Target, a bacterial uracil-DNA glycosylase-like domain-containing protein: MLYAKVSVLLGHLEISFAMKSYLSLLSEVRACTLCKPHLSLGPRPVLQLHPQAKILIAGQAPGKKVHESGVPFDDASGNRLREWLGVTREVFYDPEQIAILPMGFCFPGSGKSGDLPPRPECAPAWRNQLLQQLGNLEITLVIGQYAQAYHLADAGLSVTERVKSWRTYWPDMVPLPHPSPRNNLWLRRNPWFETEVLPPLRQRISAILAR

Starting minibinder: DEREEFRREIFEFEREFRREPLREGQKDRLVEIVDRYPGSKFGESLLFRLFNIFRSDDLLELVEAVLRDRSIELSEDQREFLEVLRDIVRELLR

The predicted pose of the binder on its target:
Amino acid sequence: MLYAKVSVLLGHLEISFAMKSYLSLLSEVRACTLCKPHLSLGPRPVLQLHPQAKILIAGQAPGKKVHESGVPFDDASGNRLREWLGVTREVFYDPEQIAILPMGFCFPGSGKSGDLPPRPECAPAWRNQLLQQLGNLEITLVIGQYAQAYHLADAGLSVTERVKSWRTYWPDMVPLPHPSPRNNLWLRRNPWFETEVLPPLRQRISAILAR
Amino acid sequence: DEREEFRREIFEFEREFRREPLREGQKDRLVEIVDRYPGSKFGESLLFRLFNIFRSDDLLELVEAVLRDRSIELSEDQREFLEVLRDIVRELLR
């Protein structure tokens, strides 16, 4: 069909400025060592990016299992998130549909009761440039306090207050609690999330992906 | 359908690769995935998926190892795809 033409186009065509910018930026981010002195397991940036992505997942930071595998959300939190969105793993990891940009790209290390916060250096270094590559977004899922503080510009609100007010951000942004099993008590205390937020979210995600 | 099959196969490739650092079997795995899709409507998607799977320096090392390995027989289409990929990555890394 178009294999020889696609190969010739890639081999004989100059990559567009937009495509060169995207590939160059992705390559630079994956090679980043900015936080090396602070990272107990060393730098290993974990993200997913393509200019055609229609959905952005604005996450917190890789956990230890994700650091070890290099695959975003390859853990229990990811299982729950995919369940909330109603997507398979195959679709979730298609960068032409779904971008995944944690607030910190590297595992920040462990504290006494959980992972440390995302490194504060990461978003100022990269995030605006990365977001400029995403011109086709239809929805942004804003997971947890750090992503919500960055993306929503909504000072003083808790995660619960933002998620309860989800309709004020709809349809372009949806604040979500973190899908970690450590957040099970929050989910039990806020059953309206599963009955009121998730059904319309799944429907919109399904509609976006069907196009 | 073909899109879901492509997604499934590239996802399985990624799963195998992410378990291990670069090692001997990875050349054969790359050749295997490059055999099926460069001549289809998914060739461009395969290219960009590889950039999402690998760091650029690792991708270049793997592609160059395949192209230099005389024991690996590459079809004309496979060689062309890998040479295009190599050239793009070289430009990105300077």

All structures and binding outcomes here come from computation, not from measurement.

## Variant 1

How should the P38->L/D77->Y variant rank against its parent sequence, the starting minibinder, in binding the target?

Prediction: Far below the parent. Neither loop residue P38 nor D77 in binder helix 5 has a steady target contact, yet the variant has no reliable bound pose. The contacts do not explain the loss, and the parent stays.

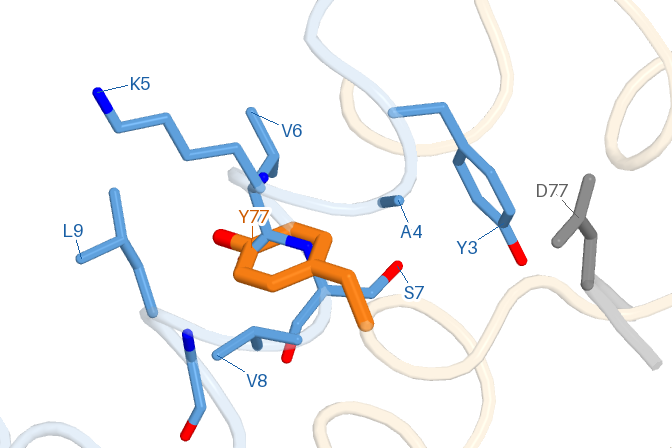
D77->Y laid onto the parent's pose near target residues Y3 to L10, with the old side chain gray, the new one orange and the target's residues blue. In every panel, a dashed line is a polar contact in that particular model; some don't hold up in repeat predictions, and the text doesn't count them.

## Variant 2

Gain, loss or no change from R7->K/F11->Y/P38->I?

Prediction: A large loss. In binder helix 1, R7 forms a salt bridge with target D94, and F11 rests against target R89, E90 and Y93. The variant cannot be placed with confidence. Both variants lacking P38 fare badly, so the rigid proline may shape its loop, though neither isolates it.

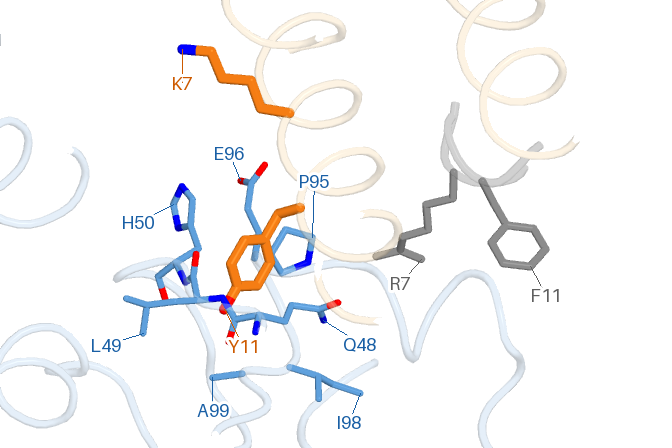
F11->Y and R7->K laid onto the parent's pose, with target H50, P95 and E96.

## Variant 3

With R18->M/E44->W/S45->N, would the binder hold the target more firmly?

Prediction: No, less firmly. In a binder loop, M18 still meets target V71 but gives up arginine's salt bridge to target D74. In helix 3, N45 preserves the hydrogen bond to target E96, and W44 adds packing against target L9, L10 and I15. The added hydrophobic contact does not yield a better design, and the responsible mutation is unclear.

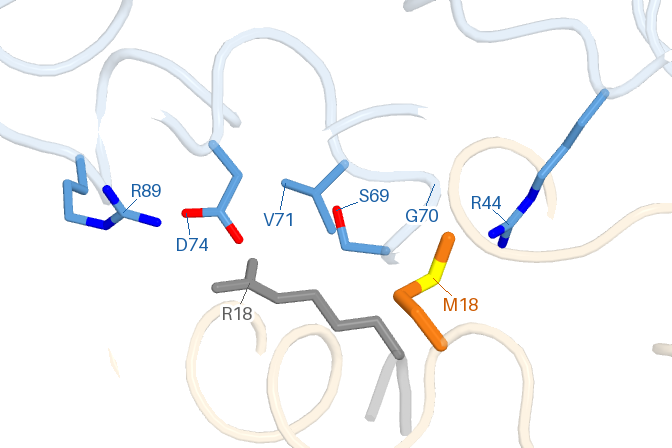
R18->M with target V71, D74 and R89.

## Variant 4

Where should R18->Q/S40->M/E80->Q rank against the parent sequence?

Prediction: Below it. Binder Q18 stays against target V71, losing both the attraction to target D74 and the repulsion from target R89. Loop residue M40 reaches target G11, while Q80 in helix 5 loses a faint contact with target Y3. These mixed changes point to no single cause.

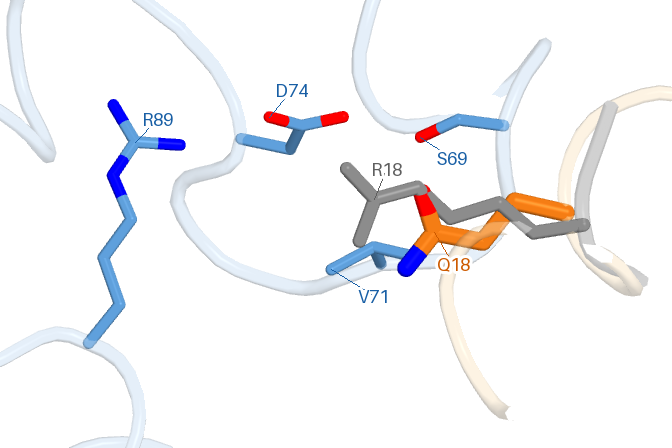
R18->Q with target S69, V71, D74 and R89.

## Variant 5

Does S56->R/I88->R bring a gain, a loss or no change?

Prediction: A large loss. S56 in binder helix 4 hydrogen-bonds to target S27, and I88 in helix 5 grazes target I15 and L23. With both replaced, no dependable complex emerges. Arginine may be too long for the first site or too polar for the second.

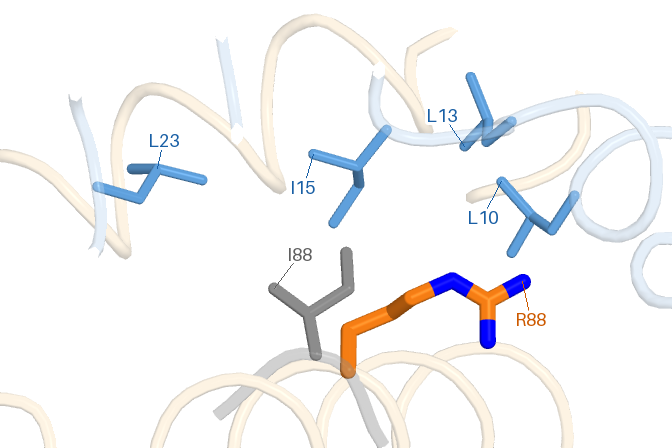
I88->R with target L10, L13, I15 and L23.

## Variant 6

Would L47->Y/F51->W give the binder a firmer grip?

Prediction: No, a much weaker one. In binder helix 3, L47 brushes target L10 and F51 sits against target L23. The variant's placement is uncertain, possibly because the larger rings crowd this hydrophobic surface or the binder's own core.

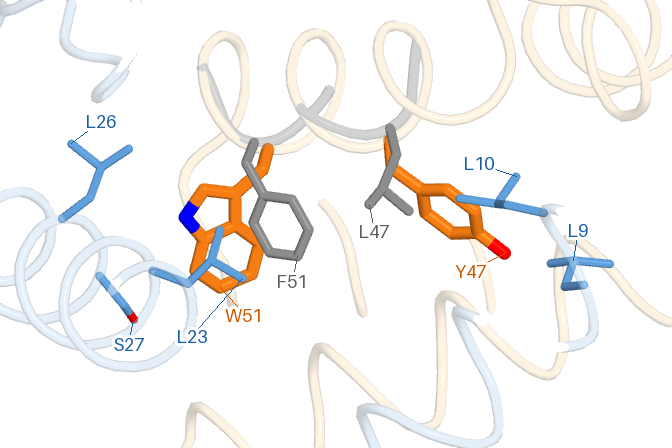
F51->W and L47->Y with target L10, L23 and L26.

## Variant 7

How should R7->N/R18->A rank against the parent sequence?

Prediction: Above it. Binder N7 trades the salt bridge with target D94 for a hydrogen bond and lies against target E90 and D94. A18 gives up arginine's contacts and only skims target R44 and S69. The binder shifts, and its R3 now pairs with target D94 and E96, although its R55 loses a hydrogen bond to the backbone of target R30.

The shorter side chains may let helix 1 settle against this acidic patch, but neither can be credited alone. Both mutations enter the parent sequence.

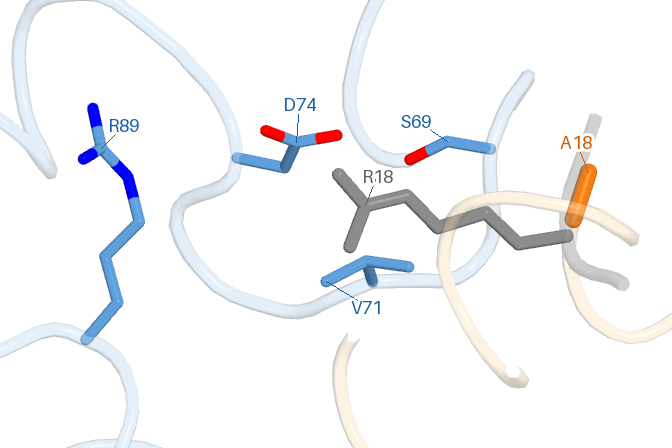
R18->A with target S69, V71, D74 and R89.

## Variant 8

Gain, loss or no change from E14->I/R19->Y/R49->I?

Prediction: A large loss. Binder E14 contacts target V71, and R19 lightly touches target S69. R49 in helix 3 lies against target P95 and donates a hydrogen bond to the backbone of target Y93. Isoleucine's side chain cannot make that bond, which may help explain why no credible pose is found.

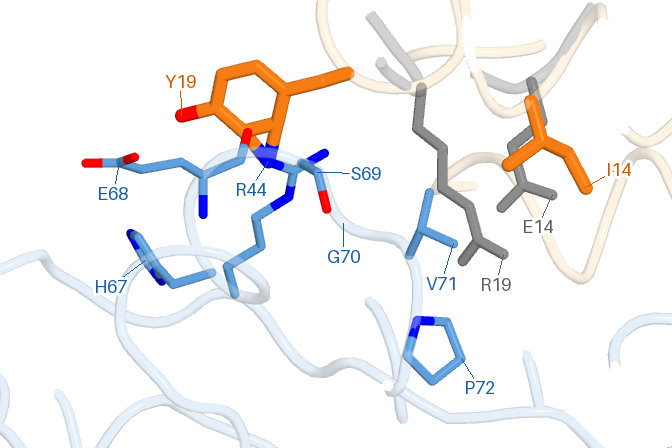
R19->Y and E14->I with target S69, G70 and V71.

## Variant 9

Would the binder hold on more tightly with R3->Y/A18->T/N52->F?

Prediction: No, far less tightly. N52 in binder helix 3 hydrogen-bonds to target Y22, R30 and L49, and a phenyl ring cannot replace the bonds made by its amide. Binder Y3 also lacks the charge that pairs with target D94 and E96. Either change could account for the lack of a reliable pose.

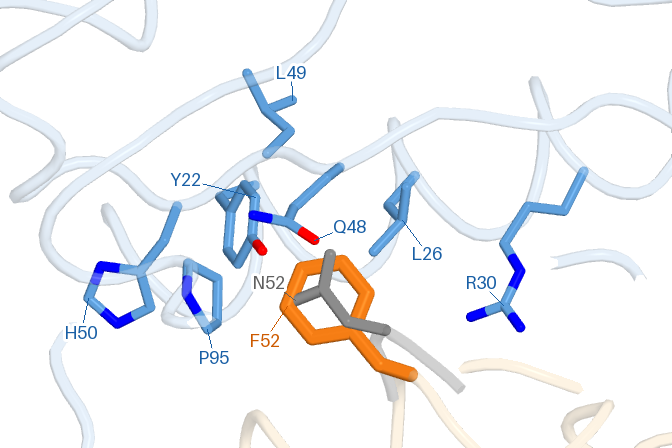
N52->F with target Y22, R30, L49 and P95.

## Variant 10

Where does F51->Y/I88->E fall relative to the parent sequence?

Prediction: Far below it. Binder F51 and I88 cover target L23 and I15, respectively, and the variant cannot be confidently positioned. Burying a hydroxyl or, especially, a charge against these nonpolar side chains is probably costly.

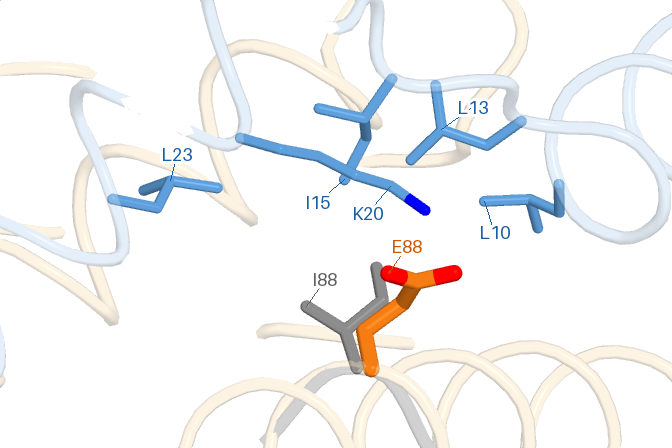
I88->E with target L13, I15, K20 and L23.

## Variant 11

Is L47->E/E91->A a gain, a loss or no change?

Prediction: A large loss. Binder E47 loses leucine's light contact with target L13 and L23, while A91 in helix 5 loses both packing and a salt bridge with target K20. The pose moves. The cost plausibly comes from adding a charge beside a hydrophobic patch, removing a paired one, or both.

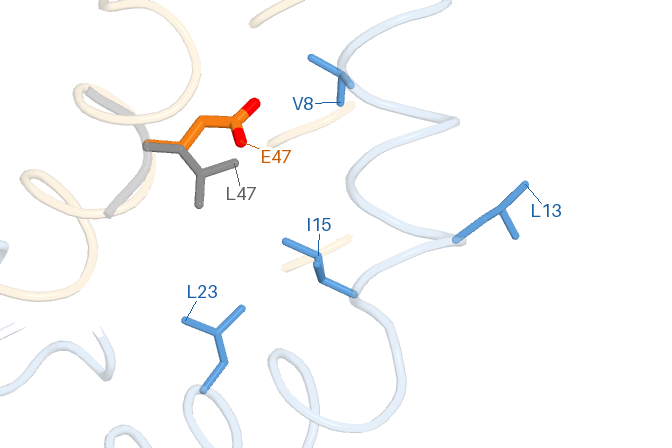
L47->E with target L13, I15 and L23.

## Variant 12

Would R8->K/R49->Y make the binder hold more firmly?

Prediction: No, far less firmly. K8 in binder helix 1 still touches target E90, but without the salt bridge. Binder Y49 keeps contact with target P95 but loses the bond to the backbone of target Y93. The pose shifts, and binder R15 approaches the like-charged target R89. Packing alone seems a poor substitute for these polar links.

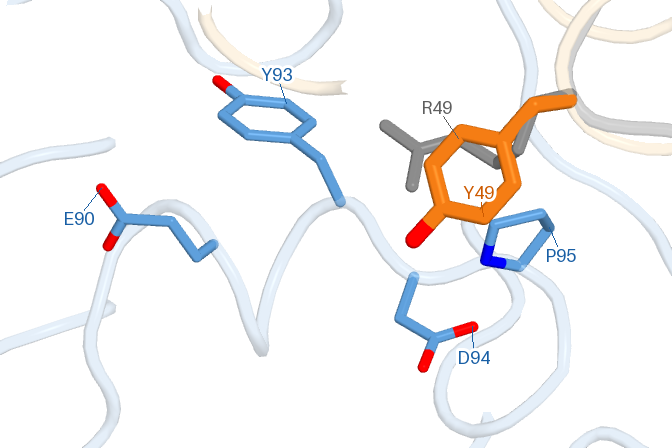
R49->Y with target Y93, D94 and P95.

## Variant 13

How should R19->K/F51->M rank against the parent sequence?

Prediction: About level with it. Binder K19 makes fuller contact with target S69, and M51 covers target L23 as phenylalanine does. This suggests that a flexible, nonpolar side chain can serve at position 51. Neither mutation is carried forward.

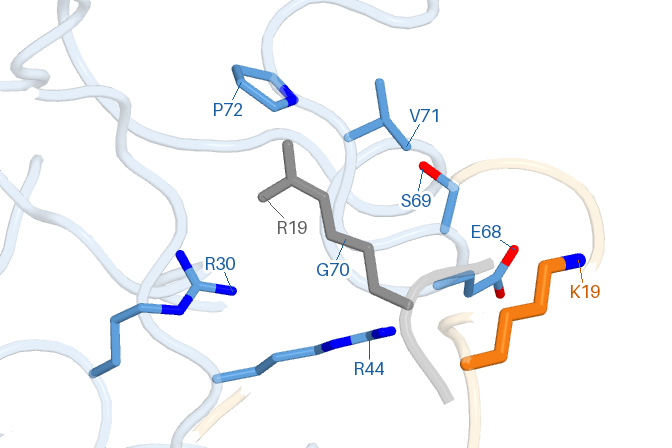
R19->K with target R44, S69 and V71.

## Variant 14

Gain, loss or no change from E14->N/D87->E?

Prediction: Essentially no change. N14 in binder helix 1 loosens the contact with target V71, and E87 in helix 5 exchanges a glancing contact with target L10 for one with target L2. Both positions appear peripheral, and the parent stays.

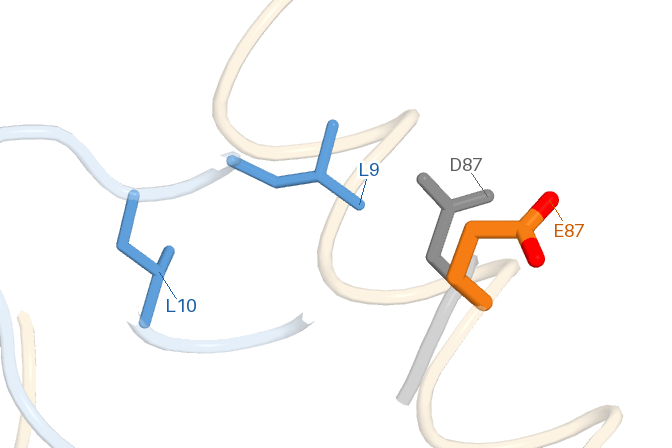
D87->E with target L9 and L10.

## Variant 15

With E14->D/E80->W/L92->V, would the binder grip the target more firmly?

Prediction: Yes, more firmly. In binder helix 5, E80 touches and hydrogen-bonds to target H12, whereas W80 spreads over target G11 and H12 and bonds to the G11 backbone. Binder D14 eases away from target V71, and V92 keeps target L23 but releases target S24.

Since those two lose contact, tryptophan's broad ring and NH donor are the likeliest source of the gain, though no variant isolates it. All three mutations join the parent sequence.

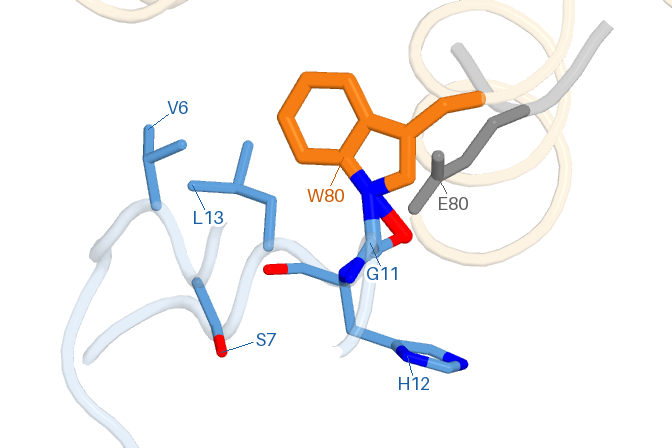
E80->W with target G11, H12 and L13.

## Variant 16

Where should R3->A/F48->A/R55->Y rank against the parent sequence?

Prediction: Far below it. Binder A3 forfeits the salt bridges to target D94 and E96. F48 in helix 3 nestles among target M19, Y22 and H50, of which alanine reaches only Y22. The binder shifts, and its N7 loses the bond to target D94. Loop residue Y55 gains hydrogen bonds to target R30 and the backbone of target P45, apparently too little to compensate.

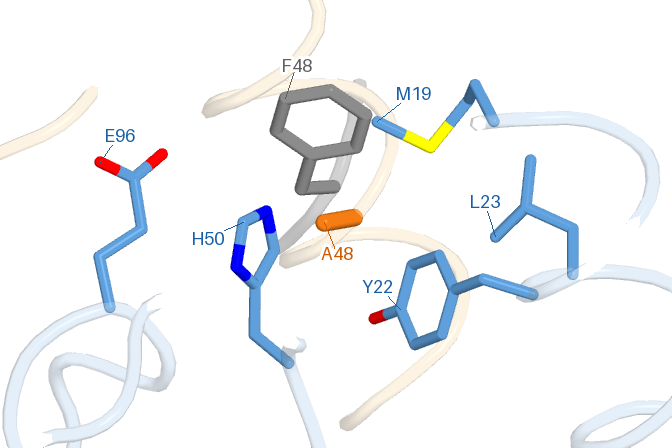
F48->A with target M19, Y22 and H50.

## Variant 17

Does R19->D/N52->W/F54->D bring a gain, a loss or no change?

Prediction: A large loss. In the parent, binder R19 hydrogen-bonds to the backbone of target G70 but lies near the positive target R30, which loop residue F54 just reaches. Aspartates might seem to suit that charge, yet no trustworthy pose results. As with N52->F, a bulky ring probably disrupts the hydrogen bonds at binder position 52, though the aspartates may also contribute.

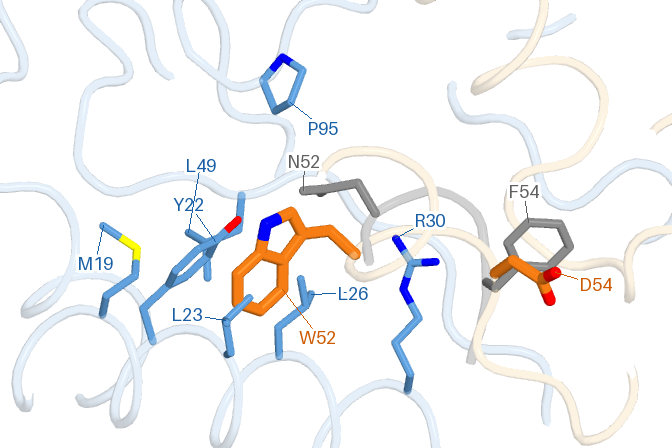
N52->W and F54->D laid onto the parent's pose, with target Y22, R30, L49 and P95.

## The resulting design

The best design carries R7->N/E14->D/R18->A/E80->W/L92->V. It has a confidently modelled interface and is predicted to bind far better than the start.

Final sequence: DEREEFNREIFEFDREFAREPLREGQKDRLVEIVDRYPGSKFGESLLFRLFNIFRSDDLLELVEAVLRDRSIELSEDQRWFLEVLRDIVREVLR

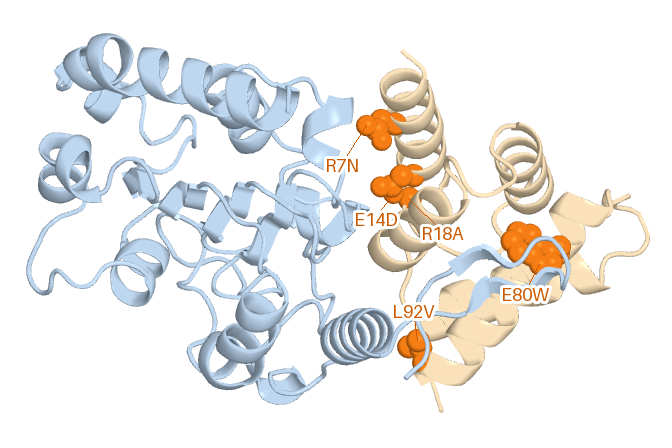
The whole final complex, with the target pale blue, the binder pale orange and side chains that differ from the start as orange spheres.

## What this target wants

Because mutations come in groups, each positional preference is an inference. In binder helix 3, the predictions favor a large hydrophobic side chain at 48 against target M19, Y22 and H50, and phenylalanine or methionine at 51 against target L23. Beside these, they favor the compact amide of binder N52 and an arginine at 49 that reaches the backbone of target Y93. Binder S45 and S56 add small polar links to target E96 and S27.

For the target's acidic E90, D94 and E96, the predictions favor binder arginines at 3 and 8 with asparagine at 7, accompanied by a small residue at 18. Along helix 5, they favor tryptophan at 80 over target G11 and H12, nonpolar side chains at 84, 88 and 92 facing target L13, I15 and L23, and glutamate at 91 opposite target K20. Binder positions 14 and 87 appear tolerant of modest polar changes.

In the binder, the predictions argue against charges at 47 or 88, aromatic rings at 52, larger rings at 51, shrinking F48, replacing P38, and removing the polar links made by R3, R49 or E91.